Q: The target is a DUF1353 domain-containing protein from Pseudomonadaceae.

Its sequence: MPFESDLELRHRPGHTRWEVIRVLQYRTRDGRLITVPVGYLSDLASVPHLARRIVDPQTPAARRPSVVHDRIYTHETHRFTKAEADRIFYDALREEGMNTALAWLMYQAVRIGGRGTWSA

The starting minibinder: SQADTLEFLRSMQSIFQNMLAANKALGGRDAELRSNIAAFKDAMLRVYRYYREEMGDRLTAEVKQEVEDYNRFVRAA

Predicted starting complex, target first:
């Protein structure tokens, strides 16, 4: 139930960002709905170099959580704190089946490394 | 912050120590635990390389020492 759709992305030669081509919807554990609209351009900047060294954000378990995390960081800062966004990332990784220890590492990495990309 | 980095590195070591202790208690008979230990060790080494390669001299002396201790710990396990 947390992810209500699959992720579909388009990347073209000469572009630095991925375009969402199917609406991605995620419902948080406290019931808040996050919608990533068609046309959203994601460079996954909210997932810092430290986190990418642990797990590639394009892996199946990480890709949808990473896009949602990026969306919150760029467009939802009035609805969520950074602490909430990073916890949502952890929850989503676990819901996607990522090993608990690795998901915790990814959570800590965005917590300490993501401050420069939070747009609030 | 440097405090967050120290907490992170120490937490990784603590988690790994707990996994190793559990594995020893089970006599190495839990294949899933062995696989998780191997995956976590690999992640710890990737984190070490990140701090050595991308942060280097920008780290405080305390964090540098922790990174060295962390690496020594991981490699000895």
């Amino acid at each position: 139930m947390p992810f209500e759709s699959d992720l579909e992305l388009r990347h073209r030669p000469g572009h630095t960002r991925w375009e969402v081509i199917r609406v991605l919807q995620y419902r948080t554990r406290d019931g808040r709905l996050i919608t990533v609209p068609v046309g959203y351009l994601s460079d996954l900047a909210s997932v810092p170099h430290l986190a990418r060294r642990i797990v590639d954000p394009q892996t199946p378990a990480a890709r949808r959580p990473s896009v949602v995390h990026d969306r919150i960081y760029t467009h939802e800062t009035h609805r969520f704190t950074k602490a909430e966004a990073d916890r949502i990332f952890y929850d989503a990784l676990r819901e996607e089946g990522m090993n608990t220890a690795l998901a915790w590492l990814m959570y800590q990495a965005v917590r300490i490394g993501g401050r420069g990309t939070w747009s609030a | 912050s440097q405090a967050d980095t120290l907490e992170f590195l120490r937490s990784m070591q603590s988690i790994f120590q707990n996994m190793l202790a559990a594995n020893k208690a089970l006599g190495g008979r839990d294949a899933e635990l062995r696989s998780n230990i191997a995956a976590f060790k690999d992640a710890m080494l990737r984190v070490y390389r990140y701090y050595r390669e991308e942060m280097g001299d920008r780290l405080t002396a305390e964090v540098k020492q922790e990174v060295e201790d962390y690496n020594r710990f991981v490699r000895a396990a």

A: All structures and outcomes here come from computation, not from laboratory measurement.

Q: Is the effect of D4A/V47L/Y50L on affinity positive, negative, or null?

A: Negative, by prediction. In the starting design, our baseline, binder Asp4 forms a salt bridge with target Arg115 and touches Ile112. Binder Val47 and Tyr50 together cover the target's His49, Leu50, Arg53 and Ile54. The variant cannot be placed reliably on the target, and no single mutation can be blamed.

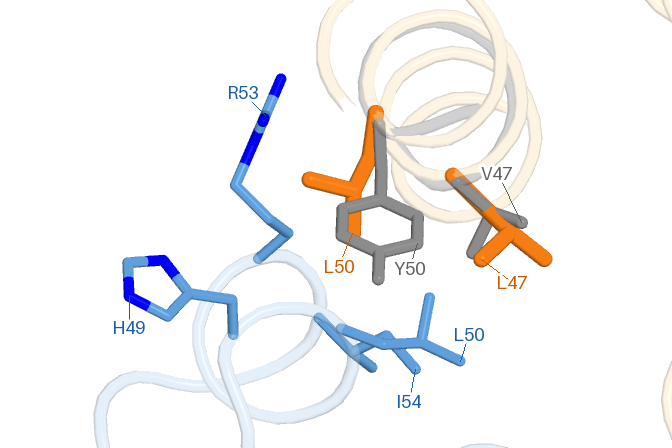
Y50L and V47L, overlaid on the baseline pose near target His49, Leu50, Arg53 and Ile54, with old side chains gray, new ones orange and target residues blue. Throughout, dashed lines are the polar contacts of just the one model drawn; some don't hold up in repeat predictions, and the text doesn't count them.

Q: Would A43T be a gain or a loss for binding?

A: A predicted loss. Binder Ala43, in helix 2, grazes target Ile54, Leu102 and Leu105. Threonine's branched, polar side chain may fit poorly among these hydrocarbons, though the variant's pose is too uncertain to confirm that.

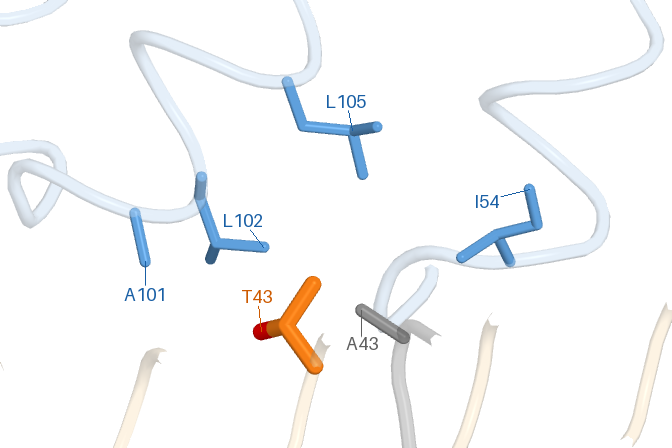
A43T beside target Ile54, Ala101, Leu102 and Leu105.

Q: After D4L/F40L/R46D, does the binder bind more or less avidly?

A: Less avidly, the prediction suggests. In the baseline, binder Asp4 pairs with target Arg115, binder Phe40 rests on target Ala101 and Leu105, and binder Arg46 lies against target Arg53. No dependable pose emerges, and the three effects cannot be separated.

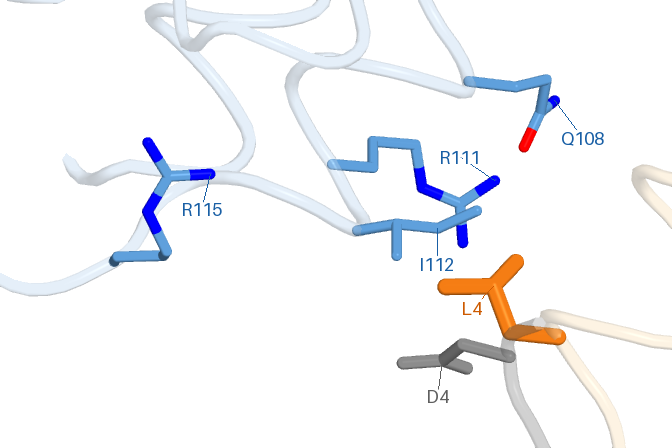
D4L beside target Gln108, Arg111, Ile112 and Arg115.

Q: Is the E53M variant a stronger binder?

A: No, it is predicted to be weaker. Binder Glu53 forms a salt bridge with target Arg53, which uncharged methionine cannot do. The variant's placement is uncertain, so the cause stays open.

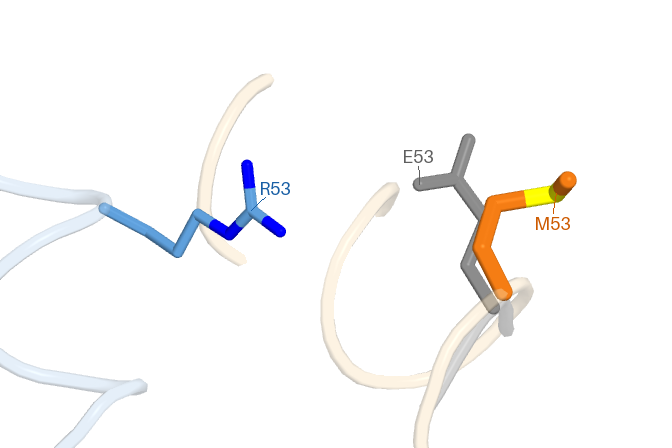
E53M beside target Arg53.

Q: And is the effect of E53F positive, negative, or null?

A: Null, as computed, so the baseline stays. Phenylalanine also gives up the salt bridge and finds no lasting partner, while binder Tyr51 gains contact with target Leu50. Losing that bridge therefore seems insufficient to explain the methionine result.

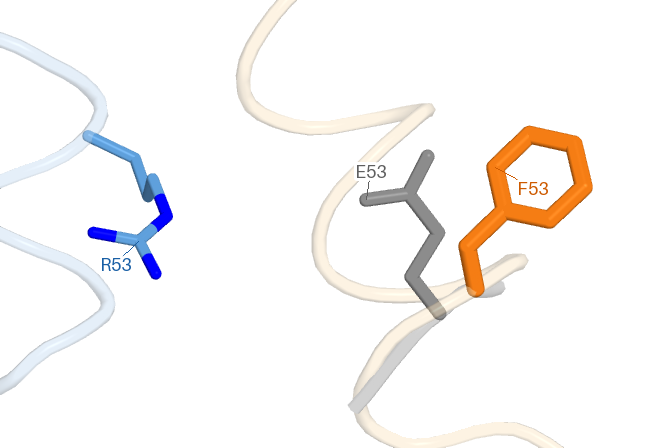
E53F beside target Arg53.

Q: Would F40L alone be a gain or a loss?

A: A large predicted gain, and it becomes the baseline. Leucine meets target Ala101 and Leu105 as phenylalanine does, while binder Asn36 now nestles against target Asn99 and binder Tyr51 reaches target Leu50. A smaller hydrophobic side chain may let helix 2 seat better. The earlier triple variant hides this benefit.

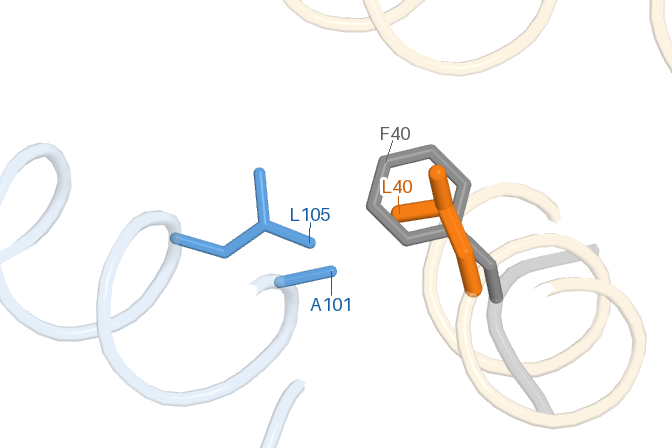
F40L beside target Ala101 and Leu105.

Q: After S11A, is binding more or less avid?

A: Far less avid, in the model. Binder Ser11, in helix 1, sits against target Trp104, whereas alanine only brushes Trp104 and Gln108. Binder Arg46 also loses its packing with target Arg53. These losses may outweigh new contacts from binder Glu7 to target Arg115 and binder Phe8 to target Ala109, but they hardly explain so large a drop.

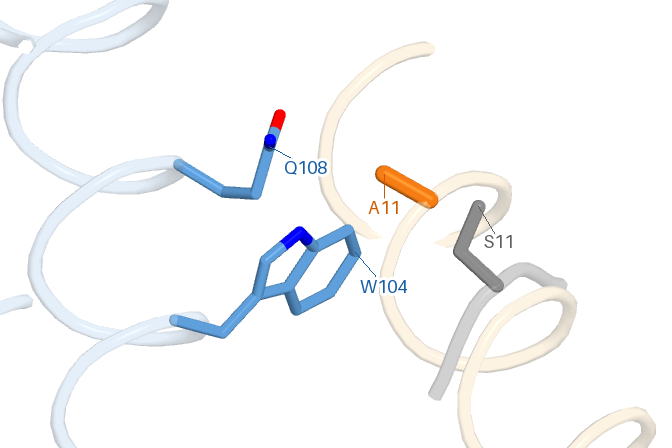
S11A beside target Trp104 and Gln108.

Q: Does V47Y make a stronger binder?

A: No, a weaker one is expected. Binder Val47 touches both Leu50 and Ile54 on the target, and tyrosine keeps only Leu50. Contacts shift elsewhere too, with some gained, but binder Arg46 loses its hydrogen bond to the backbone of target Arg53. The ring is probably too bulky here.

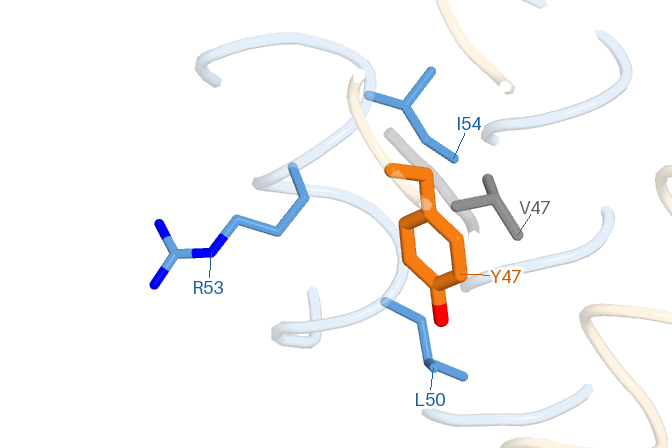
V47Y beside target Leu50, Arg53 and Ile54.

Q: Is the effect of D4E positive, negative, or null?

A: Null, by prediction, and it is not kept. Either acid touches target Ile112 and pairs with Arg115, suggesting that this site tolerates extra length when the charge is preserved.

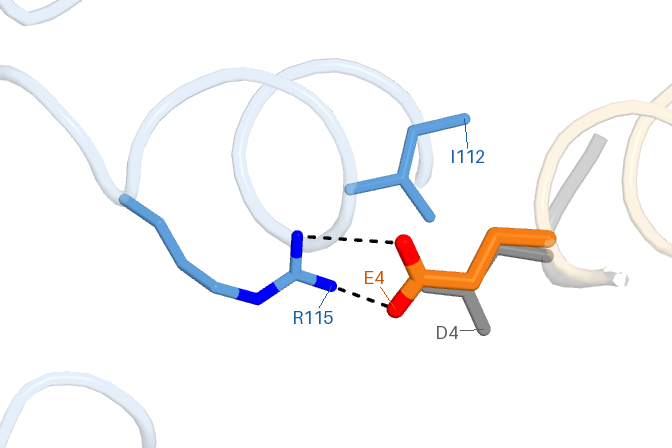
D4E beside target Ile112 and Arg115.

Q: Would N36W be a gain or a loss?

A: A large computed loss. Binder Asn36 lies against target Asn99 and hydrogen-bonds to it. With tryptophan there is no trustworthy pose, perhaps because a large ring cannot reproduce that compact polar pairing.

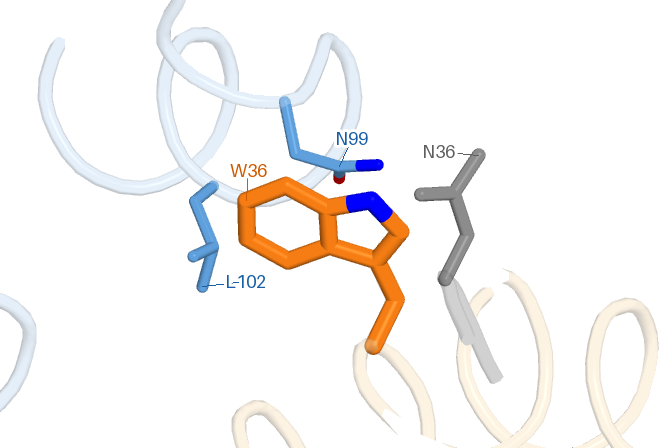
N36W beside target Asn99 and Leu102.

Q: After L40W, does the binder hold on more or less avidly?

A: Much less avidly, the model suggests. Binder Leu40 fits against target Ala101 and Leu105, whereas the tryptophan variant has no convincing placement. Since phenylalanine also trails leucine, aromatic side chains seem too large for this spot.

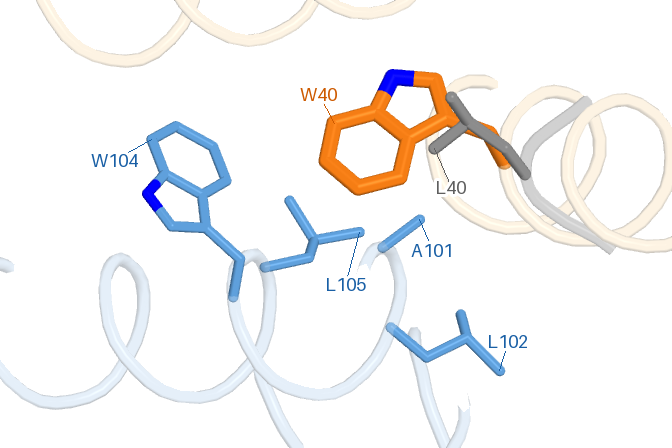
L40W beside target Ala101, Leu102, Trp104 and Leu105.

Q: Is the L40E variant a stronger binder?

A: No, it is predicted to be far weaker. Glutamate still touches target Ala101 and Leu105 and adds a hydrogen bond to the backbone of Leu102. However, binder Arg46 loses its bond to the backbone of target Arg53, and binder Tyr51 leaves target Leu50. Placing a charge on this greasy surface probably costs more than the new bond repays.

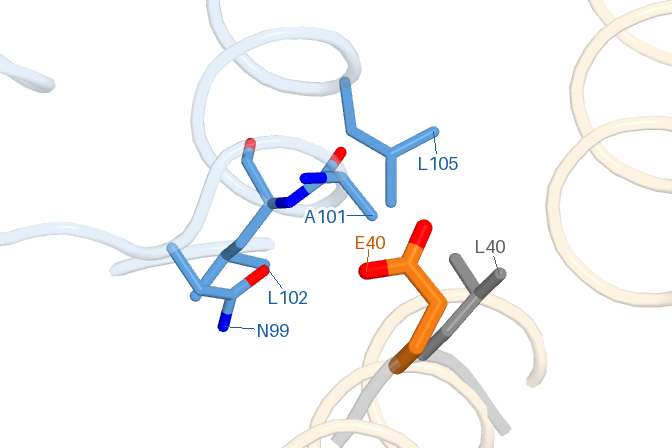
L40E beside target Asn99, Ala101, Leu102 and Leu105.

Q: Is N23A positive, negative, or null for affinity?

A: Negative, as modelled. Neither asparagine nor alanine at this binder position keeps in touch with the target, so the contacts do not explain it.

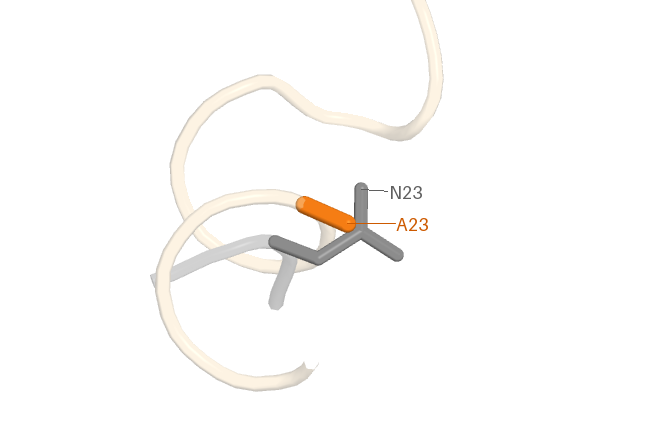
N23A, with no target residue near enough to draw.

Q: Would I15G/A43G/E53D be a gain or a loss?

A: A predicted gain, and all three mutations enter the baseline. Binder position 15 loses contact with target Trp104, and binder position 53 loses its salt bridge. Binder Gly43 skims target Leu105 instead of Ile54 and Leu102, and binder Arg46 loses its hydrogen bonds to the target backbone.

In exchange, binder Met12 and Leu40 reach target Trp104, and binder Glu54 settles against target Arg53. Smaller side chains may let the helices reseat, but no one mutation can take the credit.

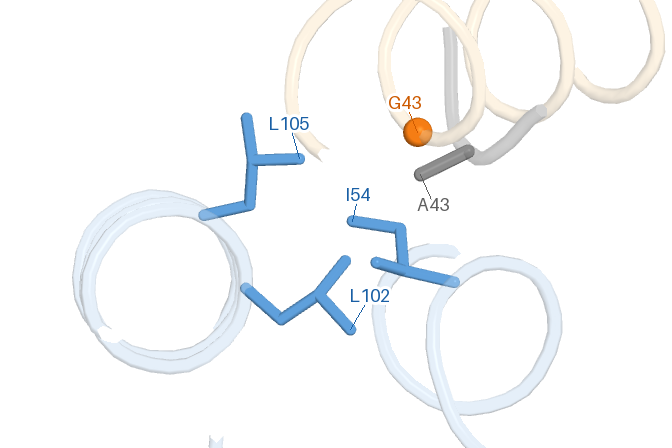
A43G beside target Ile54, Leu102 and Leu105.

Q: After S11I, is binding more or less avid?

A: Apparently neither; predicted binding looks unchanged, and serine stays. Binder Ser11 only grazes target Trp104 in this baseline, while isoleucine presses against Trp104 and Gln108. Added contact need not bring added affinity.

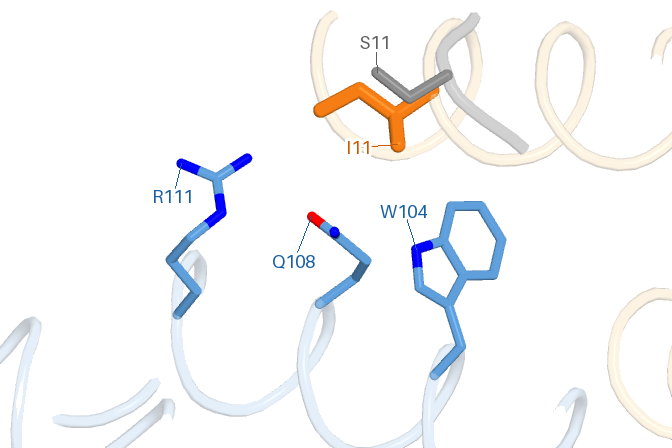
S11I beside target Trp104, Gln108 and Arg111.

Q: Is the G43D variant a stronger binder?

A: No, it is computed to be much weaker. Aspartate presses on target Leu105, which glycine only skims, and binder Leu40 loses both Trp104 and Leu105 on the target. The added bulk and charge likely disrupt that hydrophobic packing.

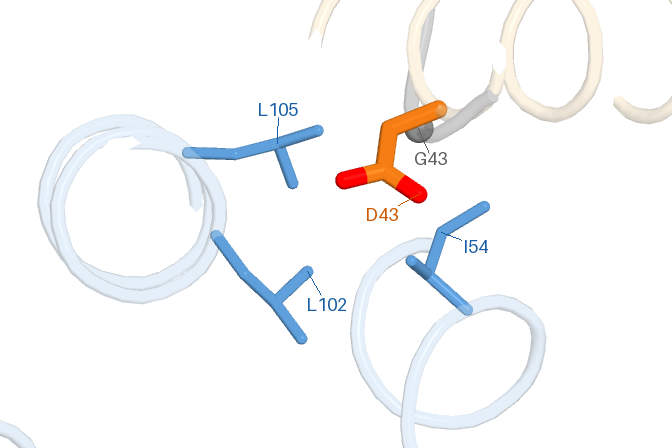
G43D beside target Ile54, Leu102 and Leu105.

Q: Is the effect of M12T positive, negative, or null?

A: Positive, by prediction, and it joins the baseline. Threonine keeps methionine's contacts with target Trp104 and Leu105 and adds Gln108, while binder Phe8 gains contact with target Leu105. A shorter, partly polar side chain may suit this border between hydrophobic residues and a glutamine.

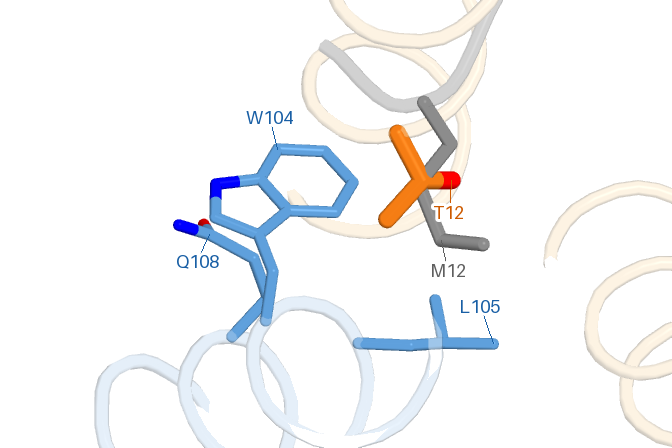
M12T beside target Trp104, Leu105 and Gln108.

Q: Would N18D be a gain or a loss?

A: Neither one, in the model, so the baseline stands. Binder position 18 has no consistent contact with the target as either asparagine or aspartate.

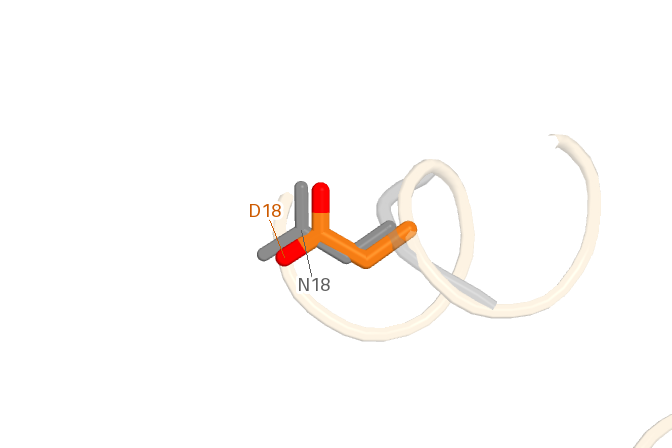
N18D, with no target residue near enough to draw.

Q: Which design is best overall?

A: The one carrying M12T/I15G/F40L/A43G/E53D. It is predicted to bind far better than the start, with a confidently modelled interface.

Its sequence: SQADTLEFLRSTQSGFQNMLAANKALGGRDAELRSNIAALKDGMLRVYRYYRDEMGDRLTAEVKQEVEDYNRFVRAA

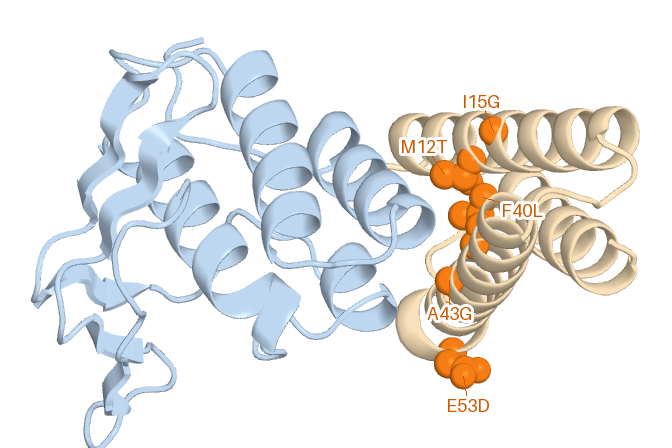
The final complex, with the target pale blue, the binder pale orange and side chains that differ from the start as orange spheres.

Q: What does this target want from a binder?

A: The predictions favor a closely fitted hydrophobic center with polar edges. On binder helix 1, aromatic Phe8 spans target Leu50, Leu105, Gln108, Ala109 and Ile112. The binder's compact Thr12 and, from helix 2, its aliphatic Leu40 share target Trp104 and Leu105. Binder Val47, Tyr50 and Tyr51 gather around target Leu50, and binder Arg46 leans on target Ile54.

At the edges, the binder's acidic Asp4, Glu7 and Glu54 pair with target Arg115, Arg111 and Arg53 respectively, and binder Asn36 hydrogen-bonds to target Asn99. Several of these roles, including those of binder Phe8, Glu7 and Glu54, rest on modelled contacts alone.

Within the binder, the predictions favor leucine at 40, threonine at 12, asparagine at 36, a very small residue at 43 and a modest hydrophobic one at 47, and they accept either acid at 4. They disfavor the aromatic rings tried at 36, 40 and 47, negative charge at 40 or 43 and, for less clear reasons, alanine at 11 or 23 and methionine at 53.